The target is an HTH cro/C1-type domain-containing protein from Actinomyces.

Target sequence: MSEGDGAVRSGEFKTWRERLGLTISTMAALLGVSETTVKAWDKGRHRIPVGAAEEVELLRAYTRRCVDAVVDAATQAETPMVLVWHLTEEMPPGPARTLGATWWRAVAAAAQERVSGIAIGYAAELDEVTGSRDRTLSEAIGPSVLPPPK

Starting nanobody, numbered sequentially along its chain: QVQLVESGGGLAKPGGSLRLSCVATGTIFNIYAMGWYRQAPGKDRELVAEISSGGSTNYADSVKGRFTISRDDAKNAVYLQMSDLKSEDTAVYYCNIKRGLRGLEDILYTDYWGQGTRVTVSS

Computed backbone of the complex, before any changes:
């Protein structure tokens, strides 16, 4: 019995790439393929290789763990706030920056679905809640809560 | 599913040699590293040797100069040439392949492990 066709359909690949907030550029970089290749997968022009499908599952599993970490932090906070960024280059260095600002905002949204009291905002918006940038940075949940690399 | 099949283990005398082989079935995308680990009775599994996709090698201090790792990407295979064997090399040897996402390989990777092949060096 041949399982030569990909483990994931193009529609499912595109659905999960977008659900995870991974841009075509970021997905291409992570997978070590061209943006043209990712575009072709998105559009159904080429079937998704099994290896690429497995790496998407790795990203989905990691993202679930990251959402769990944000939820855990939020349930322990009196005023849960998640700090997000508009541009990836504004983020602190680390795995979340590698995955990008759109990915991090997707994590924040998924956490908010589980803990409805979470406020999500840019630093300037959260400063209005906390009273200062220093308090925002110390009180808001950011990527530092994410699972360690090992 | 990816499966790793080790071979080449067995009994050796001190000072002898063995060559371990490991072949992966299936296509593995984005291989970060291939290697050999070992576990002696009552001890933790430890790295023996590792070879990256770029060919860089890393050896445990205890085997440096005695063991040589190599890979054959066309066959999805990794080899361990063991020379000057000592009784402390007695262990089950496990093949390992790490597949990781670029830029996050040391954070987001999948380990594939073989079932192990026993090496016994009789004193």
């Amino acid at each position: 019995m041949s399982e030569g066709d990909g483990a994931v359909r193009s529609g499912e690949f595109k659905t999960w790439r977008e659900r995870l907030g991974l841009t075509i550029s970021t997905m291409a970089a992570l997978l070590g393929v061209s943006e043209t290749t990712v575009k072709a997968w998105d559009k159904g022009r080429h079937r998704i290789p099994v290896g690429a499908a497995e790496e998407v599952e790795l990203l989905r599993a990691y993202t679930r763990r990251c959402v769990d970490a944000v939820v855990d932090a939020a349930t322990q906070a009196e005023t849960p706030m998640v700090l997000v960024w508009h541009l990836t280059e504004e983020m602190p260095p680390g795995p979340a920056r590698t995955l990008g600002a759109t990915w991090w905002r997707a994590v924040a949204a998924a956490a908010q679905e589980r803990v409805s009291g979470i406020a999500i905002g840019y630093a300037a918006e959260l400063d209005e809640v906390t009273g200062s940038r220093d308090r925002t940075l110390s009180e808001a949940i950011g990527p530092s809560v994410l699972p360690p690399p090992k | 599913q990816v499966q790793l099949v080790e071979s080449g283990g067995g009994l050796a005398k001190p000072g002898g040699s063995l060559r371990l082989s490991c072949v992966a079935t299936g296509t593995i995308f984005n291989i970060y590293a291939m290697g050999w680990y070992r576990q002696a009775p009552g001890k933790d599994r430890e790295l023996v040797a590792e070879i990256s996709s770029g060919g860089s090698t890393n050896y445990a201090d205890s085997v440096k100069g005695r063991f040589t790792i190599s890979r054959d990407d066309a066959k999805n295979a990794v080899y361990l040439q063991m020379s000057d064997l000592k009784s402390e090399d007695t262990a089950v040897y496990y093949c390992n392949i790490k597949r990781g996402l670029r830029g996050l390989e040391d954070i987001l990777y999948t380990d594939y492990w073989g079932q192990g092949t026993r090496v016994t060096v009789s004193s």

All structures and binding effects here are computed predictions, not experimental measurements.

## Variant 1

N30→S + Y32→N + L108→E makes a poorer predicted binder than the starting nanobody, our initial baseline. Two CDR1 side chains shrink, and a CDR3 leucine becomes acidic. Neither design is placed reliably on the target, so contacts cannot explain the difference.

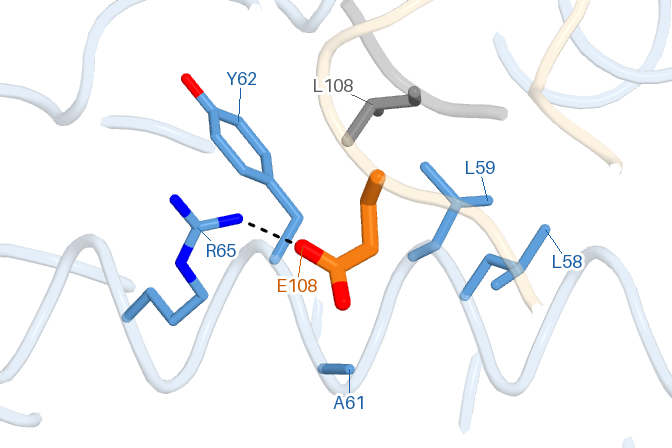
Binder L108→E with target L58, L59, A61, Y62 and R65; the old side chain is gray, the new one orange and the target residues blue. Dashes in these pictures mark polar contacts in a single prediction; only those that persist from model to model count as bonds in the text.

## Variant 2

L101→Q + L108→R is predicted to weaken binding. Both substitutions make CDR3 more polar. Losing hydrophobic surface may matter, but there is still no dependable pose to test that idea against.

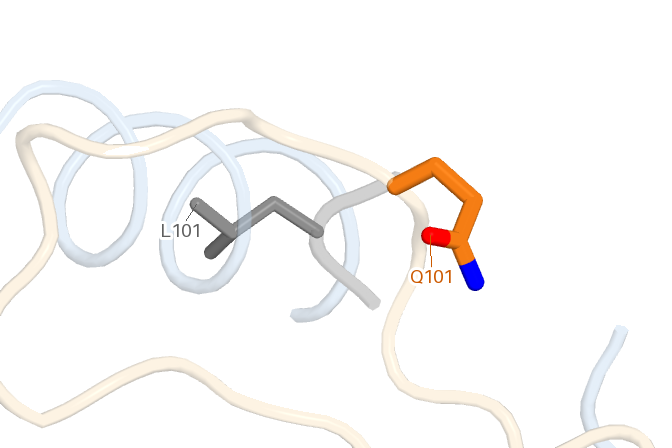
Binder L101→Q, with the old binder laid onto the new pose and no target residue near enough to draw.

## Variant 3

With L101→Y + I107→W, the nanobody is a poorer predicted binder. Larger, aromatic side chains in CDR3 leave its placement unresolved, and the starting sequence remains the baseline.

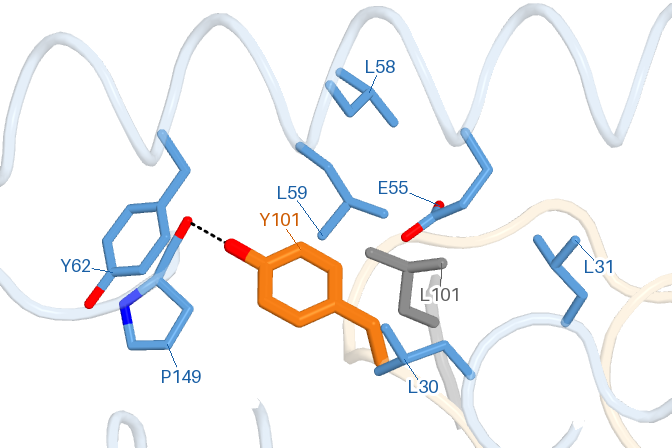
Binder L101→Y with target L30, L31, E55, L58, L59, Y62 and P149.

## Variant 4

Y32→R + L101→P is predicted to strengthen binding and becomes the baseline. A defined pose now emerges: binder P101 rests against target L30, E55 and L59, while binder R32 makes no consistent contact.

Proline offers a compact nonpolar ring and restricts the backbone, which may help shape CDR3. Because the substitutions arrive together, however, an indirect contribution from R32 cannot be excluded.

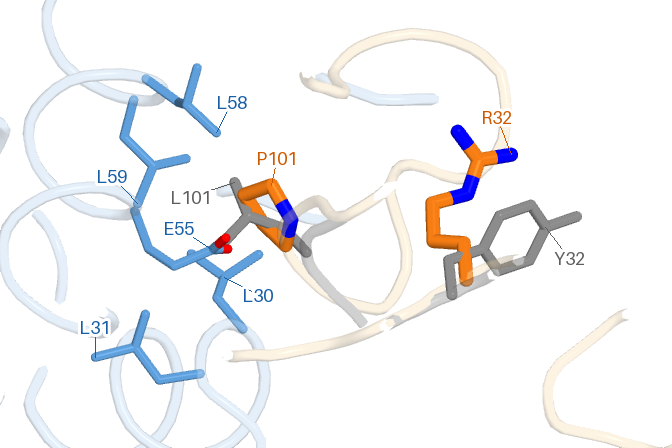
Binder Y32→R + L101→P with target L30, L31, E55, L58 and L59.

## Variant 5

I107→L + L108→R gives a much poorer predicted binder, with no reliable pose. In the baseline, binder I107 lies against target P95 and P149 and forms a backbone hydrogen bond with target K150. Binder L108 covers target L58, L59 and Y62. Putting a charge on that hydrophobic patch is a plausible cause, though it is not tested alone.

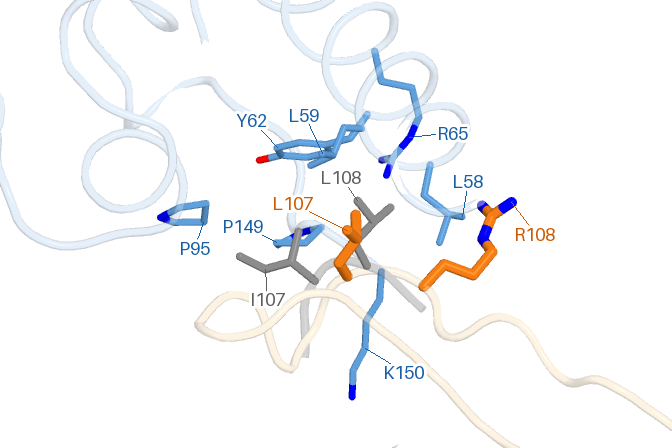
Binder I107→L + L108→R with target L58, L59, Y62, R65, P95, P149 and K150.

## Variant 6

N30→K + S53→E + I107→L is predicted to weaken binding, and the pose becomes uncertain. Baseline N30 touches target L31 and hydrogen-bonds to target E55 and the backbone of target L30. Binder S53, in CDR2, has no lasting contact, while I107 meets target P95 and P149. These contacts do not reveal which substitution is responsible.

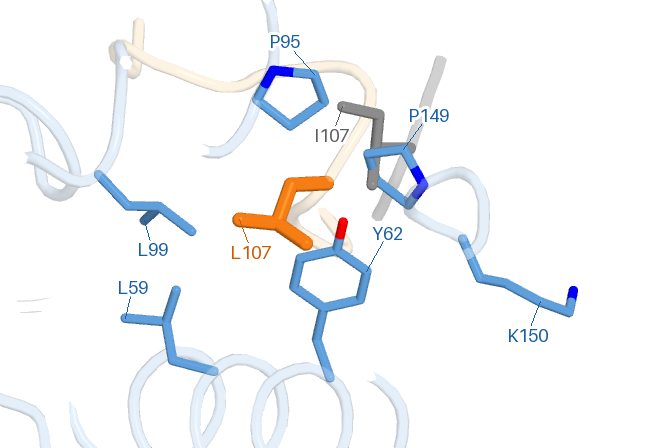
Binder I107→L with target L59, Y62, P95, L99, P149 and K150.

## Variant 7

N30→S + P101→L yields a poorer predicted binder that cannot be placed with confidence. Serine may be too short for the hydrogen bonds of binder N30, and restoring leucine removes the ring that sits on target L30, E55 and L59. Binder R32 is still present, so it does not secure the pose by itself.

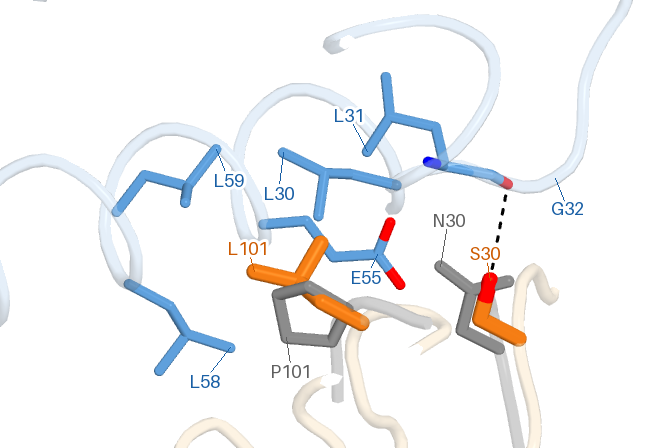
Binder N30→S + P101→L with target L30, L31, G32, E55, L58 and L59.

## Variant 8

N30→D + G103→F is predicted to weaken binding sharply, leaving no trustworthy pose. Aspartate lacks asparagine's side-chain hydrogen-bond donor and would bring a negative charge near target E55. Binder G103 only grazes target T98, but phenylalanine there could crowd the loop or disfavor a turn that glycine allows.

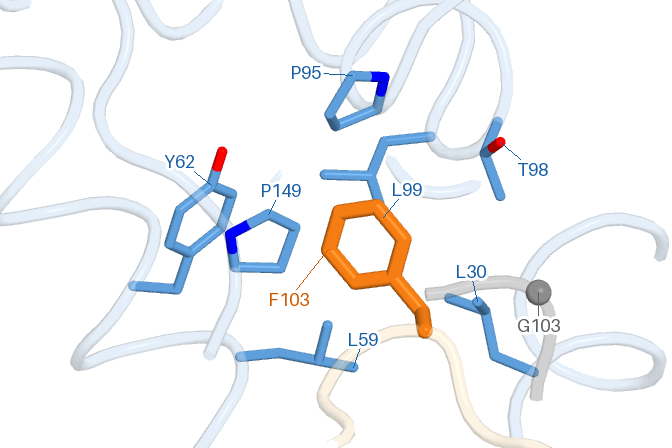
Binder G103→F with target L30, L59, Y62, P95, T98, L99 and P149.

## Variant 9

After R102→E + G103→L + L108→F, the design is a far poorer predicted binder, and its placement is unclear. Baseline R102 lies along target L30 and G32, sharing a backbone hydrogen bond with the former. The variant reverses that residue's charge, enlarges the neighboring glycine and offers a rigid ring to target L58, L59 and Y62. Any of these could disturb the fit of CDR3.

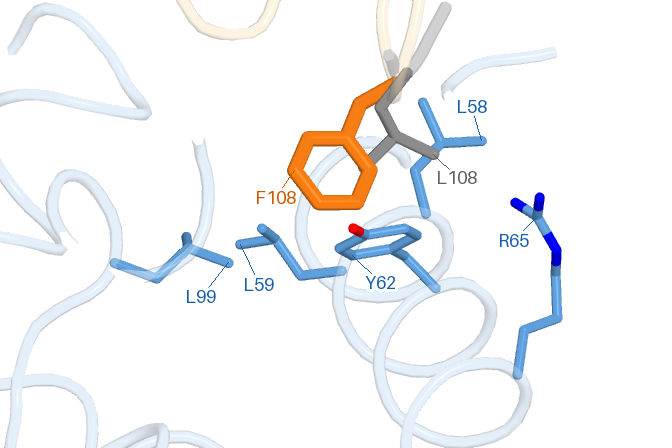
Binder L108→F with target L58, L59, Y62, R65 and L99.

## Variant 10

R102→Q + L104→Q + Y112→W is predicted to weaken binding greatly, with no well-defined pose. Besides altering R102, it replaces binder L104, which nestles among target L30, P95, T98 and L99, and binder Y112, which hydrogen-bonds to target E54. A polar amide probably suits the largely nonpolar site of L104 poorly, and tryptophan lacks tyrosine's hydroxyl.

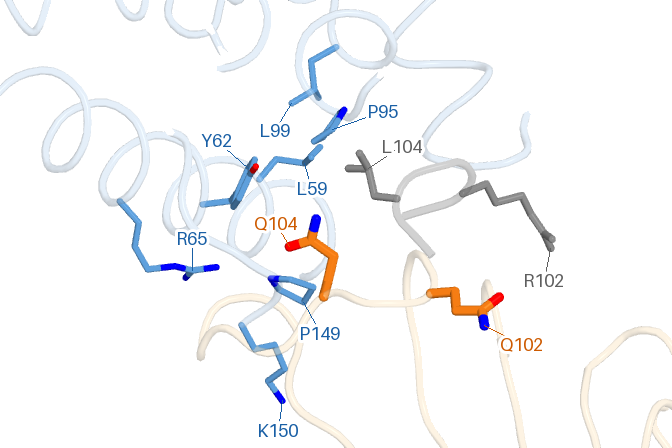
Binder R102→Q + L104→Q, laid onto the baseline pose, with target L59, Y62, R65, P95, L99, P149 and K150.

## Variant 11

N30→K + T110→I produces a better predicted binder, and both substitutions carry forward. Binder T110 only brushes target L58, whereas I110 rests against both L58 and E54. Binder K30 gives up asparagine's hydrogen bonds and lightly touches target L31, G32 and V33.

Added nonpolar contact at position 110 may explain the gain, although the pair is not separated. The hydrogen bonds of N30 are evidently dispensable in this setting.

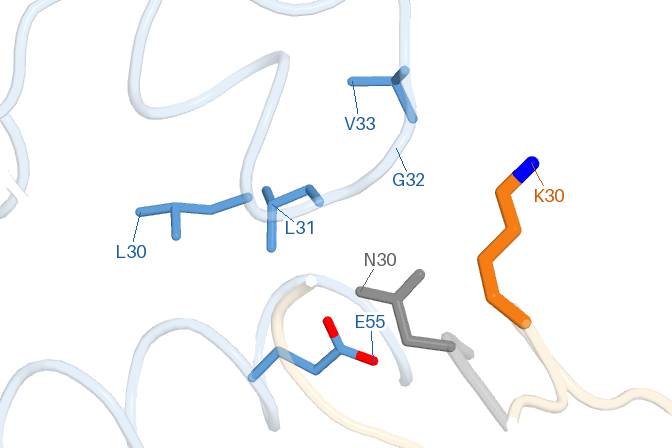
Binder N30→K with target L30, L31, G32, V33 and E55.

## Variant 12

I31→P + S53→E + I107→L is predicted to strengthen binding and becomes the baseline. Binder positions 31 and 53 have no persistent target contact before or after, and L107 meets target Y62, P95 and P149 just as I107 does. Elsewhere, the backbone of binder G100 gains a hydrogen bond to target E55, suggesting a subtle adjustment of the loops.

Notice that the baseline now holds every substitution from variant 6. Their effect appears to depend on the surrounding sequence.

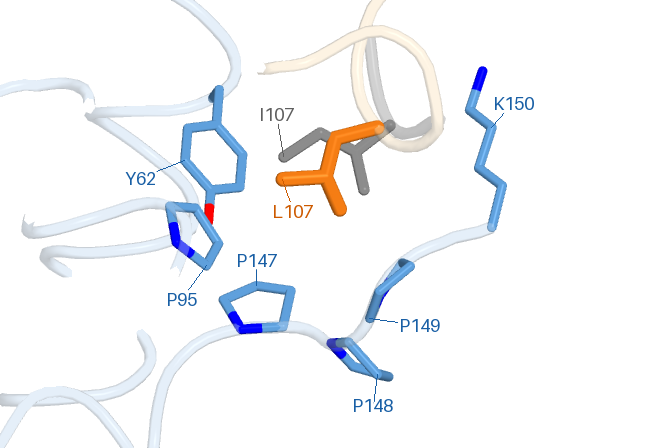
Binder I107→L with target Y62, P95 and P147 through K150.

## Variant 13

D106→L + L107→V makes a poorer predicted binder. Binder position 106 only skims target P149 and K150 with either side chain. V107 keeps target Y62 and P149 but loses P95, probably because valine is shorter. Binder F29 also loses contact with target P49, and the hydrogen bond from binder G100 disappears.

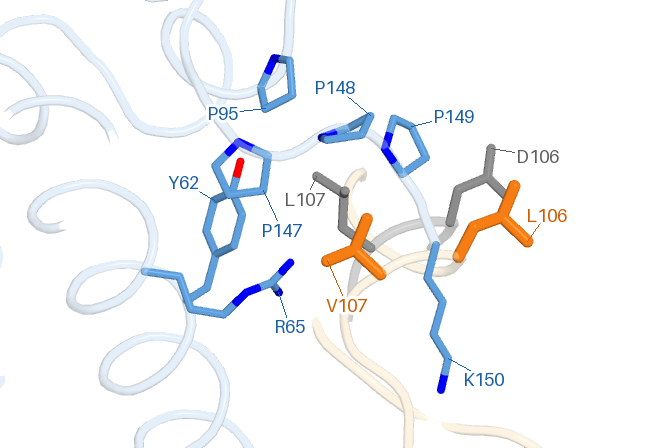
Binder D106→L + L107→V with target Y62, R65, P95 and P147 through K150.

## Variant 14

K30→L + P101→I leaves predicted binding about the same, so the baseline stands. Baseline K30 hydrogen-bonds to the backbone of target G32, while leucine merely grazes that loop. Binder I101 keeps proline's partners, target L30, E55 and L59, so the ring is not essential here.

The G100 hydrogen bond is lost, as are the contacts of binder L104 with target L30 and binder L108 with target L59. Individual contacts can thus disappear without a clear overall cost.

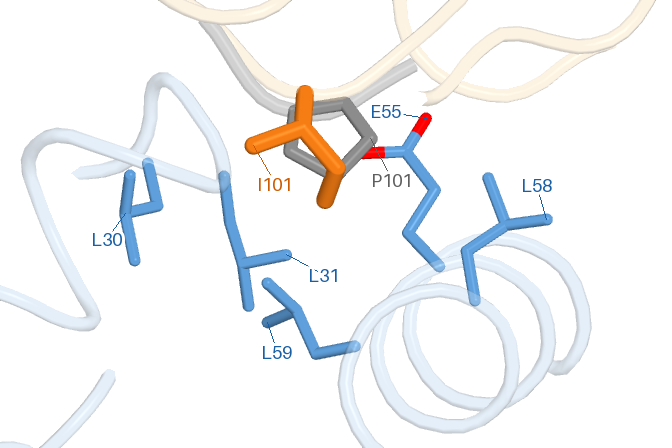
Binder P101→I with target L30, L31, E55, L58 and L59.

## Variant 15

F29→R + R102→K is predicted to weaken binding substantially. Binder F29 fits among target V33, P49, G51, A52 and E55; arginine instead forms a salt bridge with E55 and a hydrogen bond to the backbone of target L31. Binder K102 retains the backbone bond and contact with target L30 but loses G32.

Binder I110 and Y112 gain contacts with target E54, while binder K30 and G100 lose their hydrogen bonds and L108 leaves target L59. The new polar interactions seem not to repay the lost aromatic packing, though K102 may share the blame.

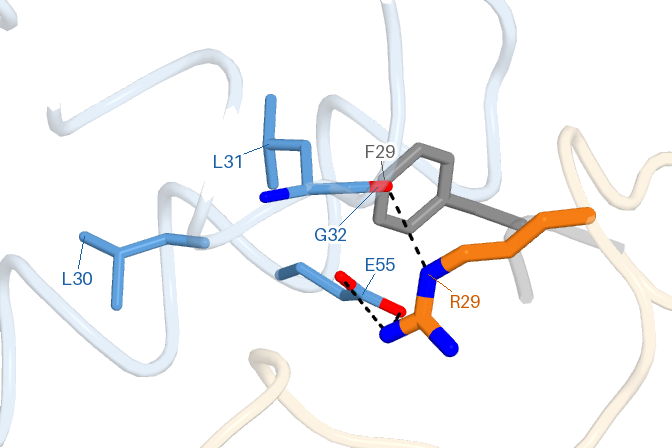
Binder F29→R, with the old binder laid onto the new pose, beside target L30, L31, G32 and E55.

## Variant 16

L108→G + Y109→R + I110→Y gives a poorer predicted binder. Baseline L108 lies against target L59 and Y62, whereas glycine only brushes target L58 and K150. Binder position 109 loses target K150, and position 110 loses target L58.

Neighboring contacts shift: binder K30 reaches target V33, L104 reaches target P149, and L107 gains a backbone hydrogen bond with P149 while leaving target P95. These gains apparently cannot replace the lost CDR3 packing.

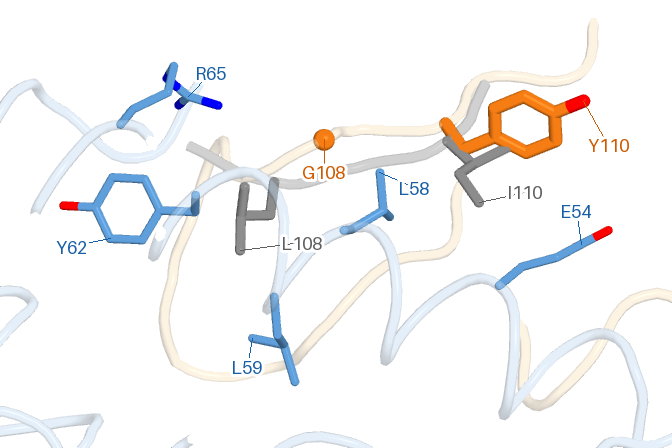
Binder L108→G + I110→Y with target E54, L58, L59, Y62 and R65.

## What the predictions favor

Variant 12 is the best design overall and a far better predicted binder than the start, with moderate confidence in its modelled interface. It carries N30→K + I31→P + Y32→R + S53→E + L101→P + I107→L + T110→I.

Final sequence: QVQLVESGGGLAKPGGSLRLSCVATGTIFKPRAMGWYRQAPGKDRELVAEISEGGSTNYADSVKGRFTISRDDAKNAVYLQMSDLKSEDTAVYYCNIKRGPRGLEDLLYIDYWGQGTRVTVSS

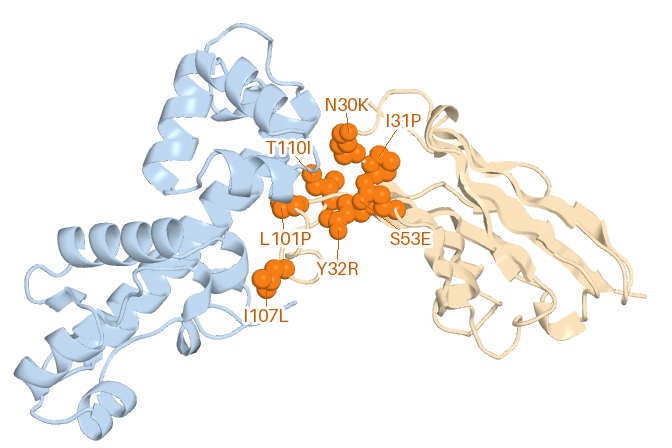
The final complex, with the target pale blue, the binder pale orange and side chains that differ from the start as orange spheres.

The predictions favor a CDR3 with nonpolar side chains of moderate size. Binder P101 and L104 flank target L30, L107 meets target Y62, P95 and P149, and L108 and I110 cover the target helix bearing L58, L59 and Y62. Isoleucine also appears acceptable at position 101. Two aromatic residues extend the surface: binder F29 beside target V33 and P49, and Y109 against target K150.

Polar contacts complement this packing. Binder R99, which is never varied, forms salt bridges with target E54 and E55. The backbones of binder G100 and R102 hydrogen-bond to target E55 and L30, respectively.

The predictions disfavor designs with charge at binder position 29 or 108, a polar residue at 104, bulk in place of G103, or shorter side chains at 107 and 108. Each caution is an inference from substitutions made in combination.